User: The target is a TRASH domain-containing protein from the Parcubacteria group: MSINLKGFLKKAGMHIEPEKKALDVICGMELDPAQVKFHVEHKNEVYYFCSLTCKNHFINNPEKYIG
The starting binder is a nanobody: QVQLVESGGGLVQAGGSLRLSCAASGFTSSNYFTRWYRQAPGKEREWVAAISSSVGSTYYADSVKGRFTISRDNAKNTVYLQMNSLKPEDTAVYYCNVAEYSRGFIIDEYWGQGTQVTVSA

The two are predicted to dock like this:
């Protein structure tokens, strides 16, 4: 039994949400979520950071940067 | 509609100074960054500096730290880039950019048309 798995995965992939443009809310740097090493989950949202320094600033006072 | 207009570019000798301006209009969000980028001929566009709309904190690329200062005049809705100790390597078209964000991601992004900065040896 042979199934066109390539075509099936392509159709299933059409339902995948577009890649998001992540922004380090500390420094304003645009980030690629697939490449970034630093992130934090806060109130069911994921925040990405360019550096440990930015991540730590966010952790110290998240509400200051997300309004 | 958001509009960004850069000005202040020109020709300057190495070691000199210029101040770029980015006048902005049409914003409805309070969560955004105003950023400066530059692009030299044959090179990728590079980030230079950023200022936060909410807290006013400033950030710089290593190549310009100590020489460039980004600032904001809220009354004029204008962001400035003061460029001191200019080098020929700073020659580029400088672009103003605004990134509006929500929940850690960009929801809208705007670019100006650019202003030429040329630094002669």
């Amino acid at each position: 039994m042979s199934i066109n798995l390539k075509g099936f995965l392509k159709k299933a992939g059409m339902h995948i949400e577009p890649e998001k443009k992540a922004l380090d809310v500390i420094c304003g740097m645009e980030l690629d979520p697939a490449q970034v090493k630093f992130h934090v989950e806060h109130k069911n949202e994921v925040y990405y950071f360019c550096s440990l320094t930015c991540k730590n600033h966010f952790i110290n006072n998240p509400e200051k940067y997300i309004g | 509609q958001v509009q960004l207009v850069e000005s202040g570019g020109g020709l300057v000798q190495a070691g000199g100074s210029l101040r770029l301006s980015c006048a902005a209009s049409g914003f409805t969000s309070s969560n955004y960054f105003t950023r400066w980028y530059r692009q030299a001929p044959g090179k990728e566009r590079e980030w230079v500096a950023a200022i936060s709309s909410s807290v006013g904190s400033t950030y710089y690329a290593d190549s310009v730290k100590g020489r460039f200062t980004i600032s904001r005049d809220n009354a004029k809705n204008t962001v400035y880039l003061q460029m001191n100790s200019l080098k020929p390597e700073d020659t580029a078209v400088y672009y103003c950019n605004v990134a509006e964000y929500s929940r850690g991601f960009i929801i809208d992004e705007y670019w100006g048309q650019g202003t030429q900065v040329t630094v002669s040896a």
Where do they meet?

Advisor: The nanobody covers the target's stretch from Lys20 to Glu30, also reaching Glu45, Lys64 and Tyr65. Numbering runs sequentially along each chain, without an antibody scheme. All structures and binding outcomes here come from computation, not measurement.

User: Val55Ala + Tyr101Phe + Ile106Phe: keep or toss, binding-wise?

Advisor: Toss; predicted binding worsens. Originally, Val55 meets the target's Lys64 and Tyr65, Tyr101 hydrogen-bonds to the target's Tyr65 backbone, and Ile106 pairs backbones with the target's Lys21. The candidate has no reliable pose, so blame cannot be assigned.

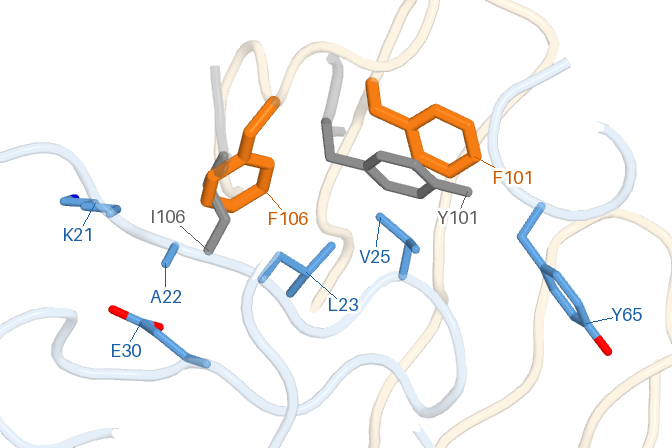
Ile106Phe and Tyr101Phe overlaid on the earlier pose near target Lys21, Leu23 and Tyr65, with old side chains gray, new ones orange and target residues blue. Each close-up shows one of several predicted models, with close polar atoms joined by dashes; the text counts only contacts that most of the models share.

User: Is Gly104Lys tolerated without loss of affinity?

Advisor: No, predicted affinity drops. Gly104 in CDR3 forms a backbone hydrogen bond with the target's Leu23. A long side chain might crowd that close approach, though lysine's placement is uncertain.

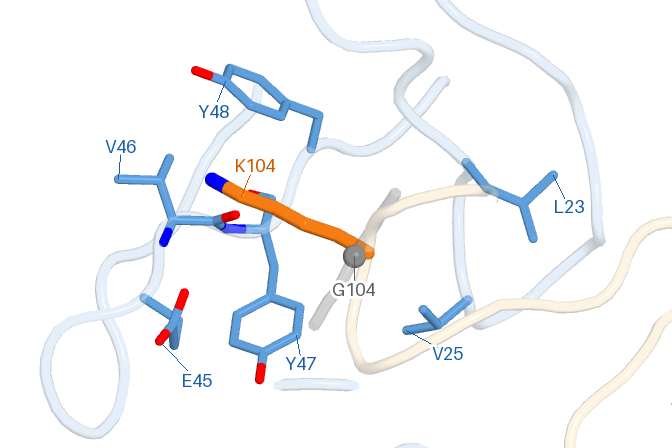
Gly104Lys overlaid on the earlier pose near target Leu23 and Glu45.

User: Is Phe33Tyr likely to make the binder stickier?

Advisor: No, likely less sticky. Phe33 in CDR1 rests against the target's Leu23 and Val25 through Gly28. An added hydroxyl may fit poorly on this largely nonpolar patch, but no dependable pose confirms that.

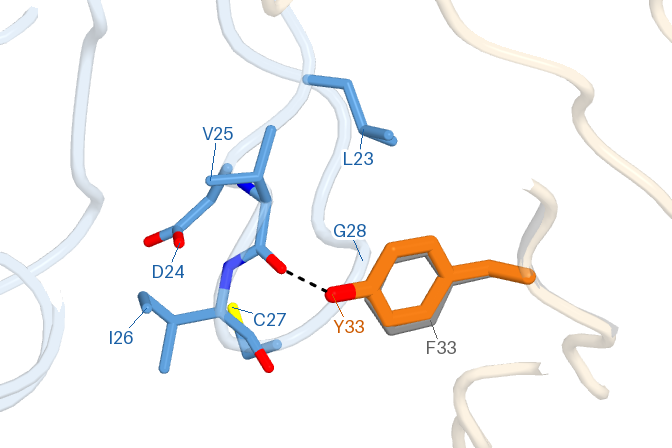
Phe33Tyr beside target Leu23, Val25 and Gly28.

User: Keep or toss Tyr59Lys + Tyr101Asn + Gly104Asp?

Advisor: Either; predicted binding is about the same, so the running best stays. Tyr59 in CDR2 lies against the target's Ile26 and Cys27, hydrogen-bonding to the former's backbone. Three contacting residues change, yet the candidate's pose is too uncertain to explain the tie.

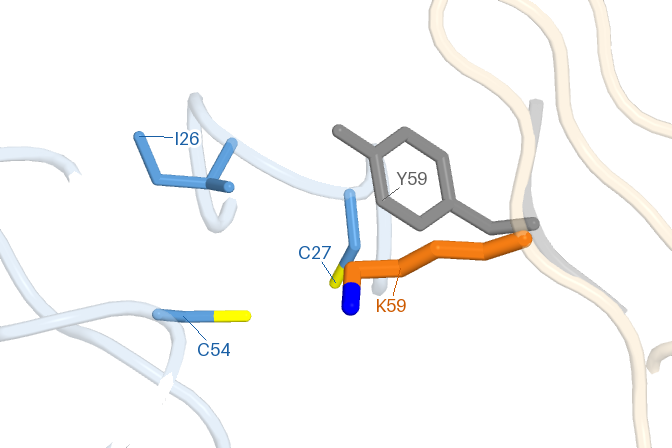
Tyr59Lys overlaid on the earlier pose near target Ile26 and Cys27.

User: Does affinity survive Tyr101Thr + Arg103Tyr + Gly104Asp + Glu109Ser?

Advisor: No, it is predicted to fall. These CDR3 edits remove Glu109's like charge near the target's Glu30, but also Arg103's salt bridge to the target's Glu45 and the ring at 101. Their new contacts and separate effects are unresolved.

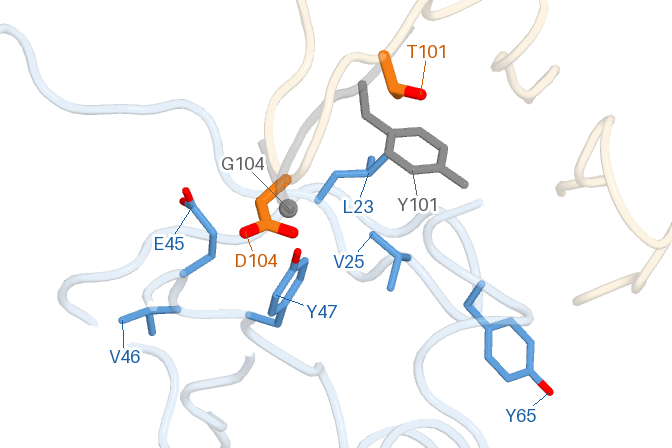
Gly104Asp and Tyr101Thr overlaid on the earlier pose near target Leu23, Val25 and Glu45.

User: Would Tyr101Gly make it stickier?

Advisor: No, likely less sticky. Tyr101 covers the target's Leu23 and Val25, and glycine has no side chain to do so. Lost coverage or a looser loop could be responsible; the modelled pose is unreliable.

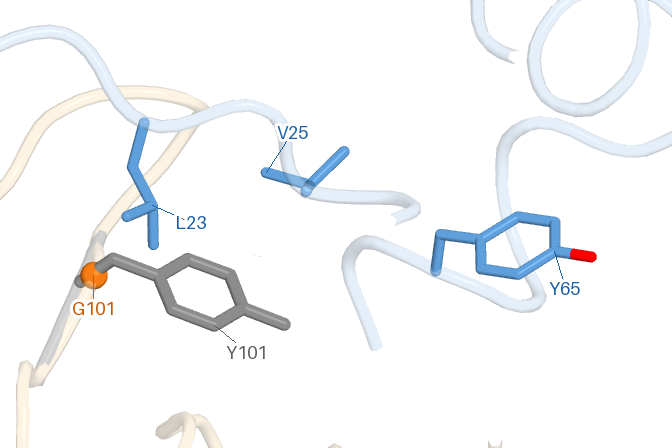
Tyr101Gly overlaid on the earlier pose near target Leu23, Val25 and Tyr65.

User: Asn31Tyr + Phe33Leu + Tyr59Phe + Phe105Asp: keep or toss?

Advisor: Either; computed binding hardly changes, and the running best stands. Beforehand, Asn31 grazes the target's Ile66, and Phe105 leans on the target's Lys20 and Ala22. Leu33 and Phe59 would preserve nonpolar character, but without a trustworthy pose the result stays unexplained.

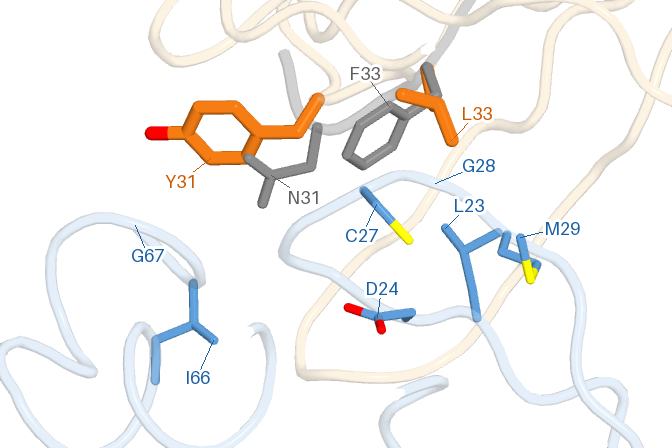
Phe33Leu and Asn31Tyr overlaid on the earlier pose near target Leu23, Gly28 and Ile66.

User: Is Ala99Gly tolerated?

Advisor: No, affinity is expected to decline. Ala99 only brushes the target's Leu23, which hardly explains the loss. Glycine may loosen the base of CDR3, although its position is unsettled.

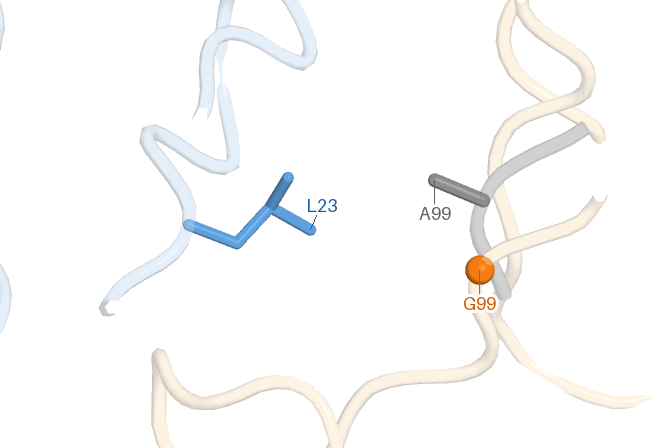
Ala99Gly beside target Leu23.

User: Is Arg35Asn + Gly104Phe + Ile106Arg likely to be stickier?

Advisor: No, likely less sticky. Arg35 hydrogen-bonds to the target's Gly28 backbone, and Ile106 nestles among the target's Lys21, Leu23 and Glu30. Shorter reach at 35, bulk at 104 or charge at 106 could each hurt; no firm pose distinguishes them.

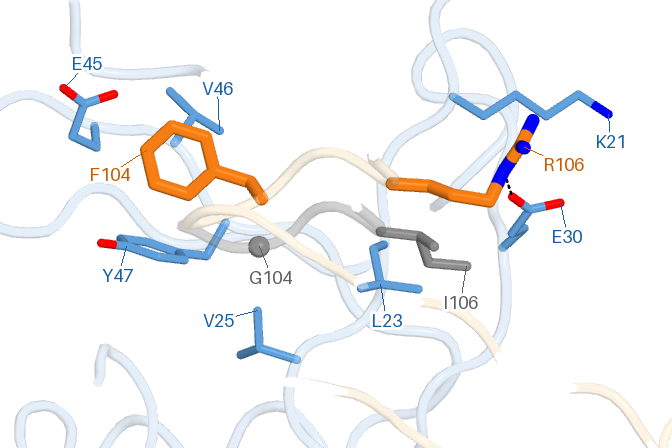
Ile106Arg and Gly104Phe near target Lys21, Leu23 and Glu30.

User: Gly104Ile: keep or toss?

Advisor: Toss; modelled binding weakens, with no clear pose. Isoleucine, like lysine, may disturb the backbone pairing with the target's Leu23. Aspartate here did appear in one tied combination, so glycine seems preferred rather than indispensable.

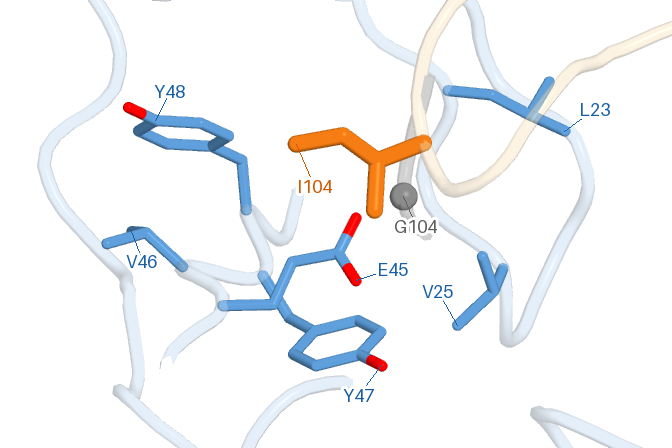
Gly104Ile near target Leu23, Val25 and Val46.

User: Is Arg35Lys tolerated without loss of affinity?

Advisor: Yes, and predicted affinity even improves, making this the running best. Lysine retains the hydrogen bond to the target's Gly28 backbone, while binder Tyr101 loses its bond to target Tyr65. Those contacts do not explain the gain; perhaps the slimmer cation fits more easily.

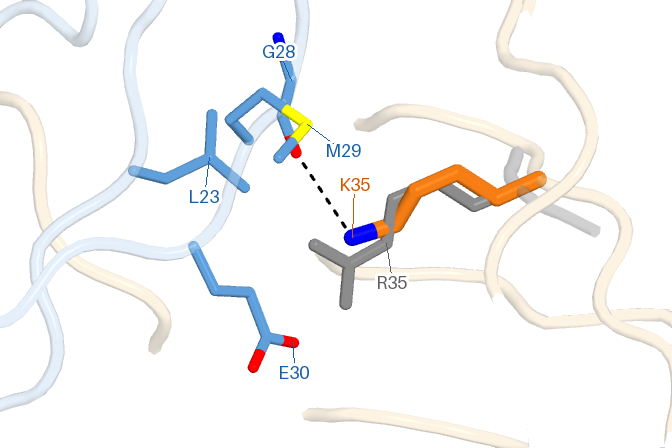
Arg35Lys near target Gly28, Met29 and Glu30.

User: Would Ser54Val + Arg103Gly + Phe105Tyr make it stickier?

Advisor: Yes, likely stickier, and all three edits carry forward. Val54 adds nonpolar contact with the target's Tyr65, where serine had no steady partner. Tyr105 keeps the ring's contacts and adds a hydrogen bond to the target's Tyr48. Gly103 gives up the salt bridge to the target's Glu45, leaving only light contacts. Binder Asn31 and Tyr101 also gain bonds to the backbones of target Ile66 and Tyr65, respectively. No single edit can take the credit.

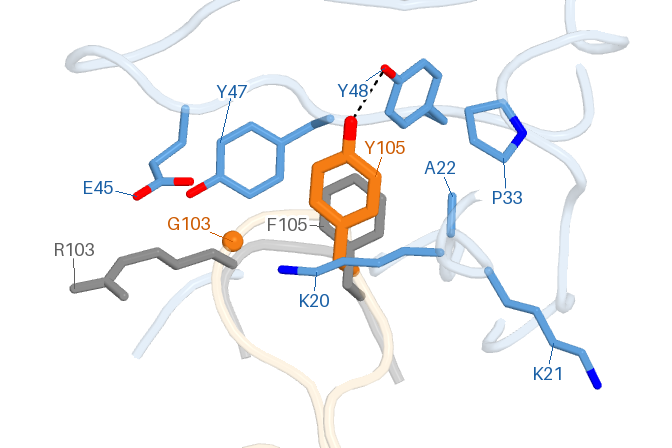
Phe105Tyr and Arg103Gly near target Lys20, Glu45 and Tyr48.

User: Keep or toss Tyr101Phe alone?

Advisor: Either; predicted binding is essentially unaffected, so tyrosine stays for now. Phenylalanine loses the hydrogen bond to the target's Tyr65 but still covers the target's Leu23 and Val25, suggesting the hydroxyl contributes little.

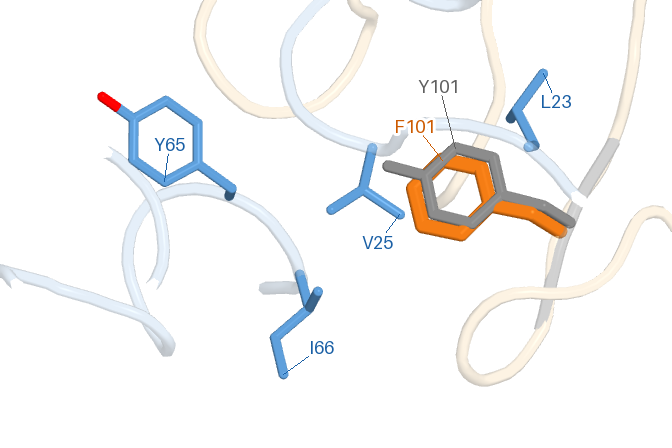
Tyr101Phe near target Leu23, Val25 and Tyr65.

User: Is Phe33Val + Ser52Asn + Val55Gln + Tyr101Phe tolerated?

Advisor: Yes, and computed affinity rises, giving a new running best. Asn52 hydrogen-bonds to the backbones of target Val25 and Tyr65, where serine made no lasting contact. The smaller Val33 releases target Ile26 and Cys27, Gln55 retains only target Lys64, and Phe101 trades its hydrogen bond for contact with target Ile66. Elsewhere, binder Trp47 bonds to target Cys27, while binder Asn31 and Tyr59 lose their backbone bonds. Asn52 plausibly helps by linking two target segments, but this candidate does not isolate it.

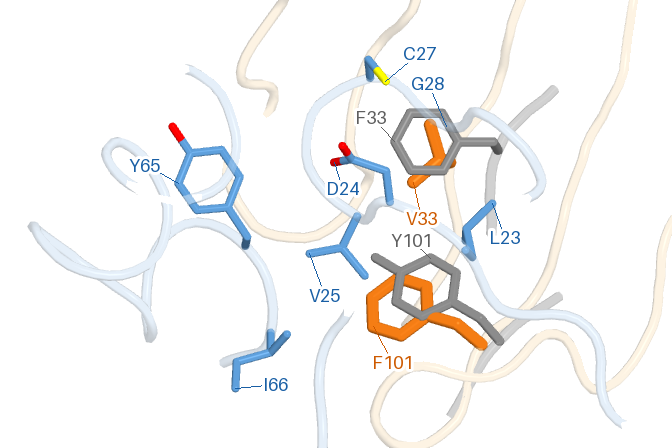
Phe33Val and Tyr101Phe near target Leu23, Val25 and Ile66.

User: Is Ala50Ser likely to make it stickier?

Advisor: Yes, likely stickier, and it joins the running best. Alanine in CDR2 simply touches the target's Cys27; serine hydrogen-bonds to that residue's backbone, apparently replacing binder Trp47, which loses its contact there. Binder Lys35 gains a salt bridge to target Glu30, and binder Tyr59 leaves target Cys54 while bonding to target His57. The benefit may partly reflect this wider resettling.

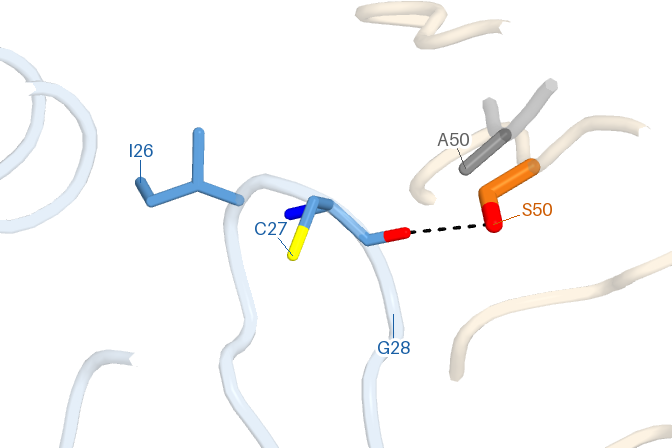
Ala50Ser beside target Ile26, Cys27 and Gly28.

User: Asn52Thr: keep or toss?

Advisor: Toss; predicted binding worsens. Threonine only skims the target's Val25 and Ile26, losing asparagine's backbone bonds to target Val25 and Tyr65. Binder Tyr59's bond to target His57 also disappears. Like the original serine, threonine probably lacks the amide's reach and bonding geometry.

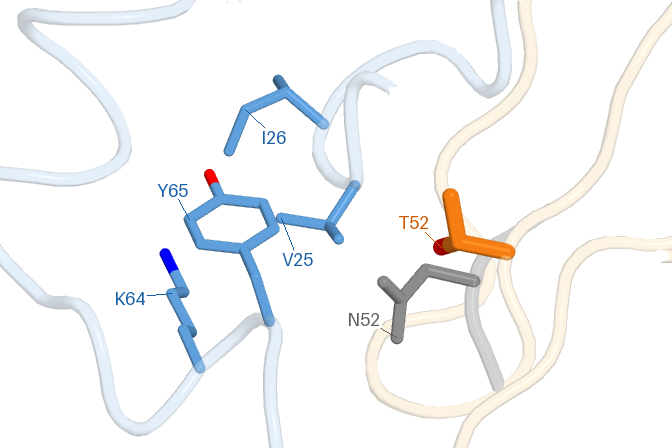
Asn52Thr near target Val25, Ile26 and Tyr65.

User: Which design is best overall?

Advisor: The candidate that adds Ala50Ser, which has a confidently modelled interface and is predicted to bind far better than the start. It carries Phe33Val + Arg35Lys + Ala50Ser + Ser52Asn + Ser54Val + Val55Gln + Tyr101Phe + Arg103Gly + Phe105Tyr.
Its sequence is: QVQLVESGGGLVQAGGSLRLSCAASGFTSSNYVTKWYRQAPGKEREWVASINSVQGSTYYADSVKGRFTISRDNAKNTVYLQMNSLKPEDTAVYYCNVAEFSGGYIIDEYWGQGTQVTVSA

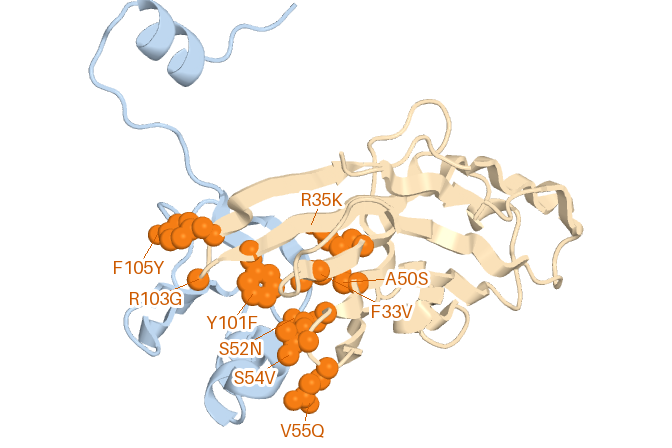
The final complex, with the target pale blue, the binder pale orange and side chains differing from the start as orange spheres.

User: What does this target want from a binder?

Advisor: The predictions favor well-placed hydrogen bonds to its exposed backbone: lysine at binder position 35 for target Gly28, serine at 50 for target Cys27, and asparagine at 52 for target Val25 and Tyr65. Lys35 also complements the target's Glu30. In CDR3, Gly104 and Ile106 pair backbones with the target's Leu23 and Lys21.

Around these bonds, they favor nonpolar cover for the target's Leu23 and Val25 region, from Val33 and an aromatic ring at 101. Binder Val54 against target Tyr65 and binder Tyr105 against target Tyr48 look suitable too, although both arrive in a combination. The salt bridge to the target's Glu45 appears dispensable.

In the binder, the predictions argue against tyrosine at 33, threonine at 52, glycine at 99 or 101, and large side chains at 104. Apart from Asn52Thr, those warnings rest on uncertain poses, so their structural explanations remain tentative.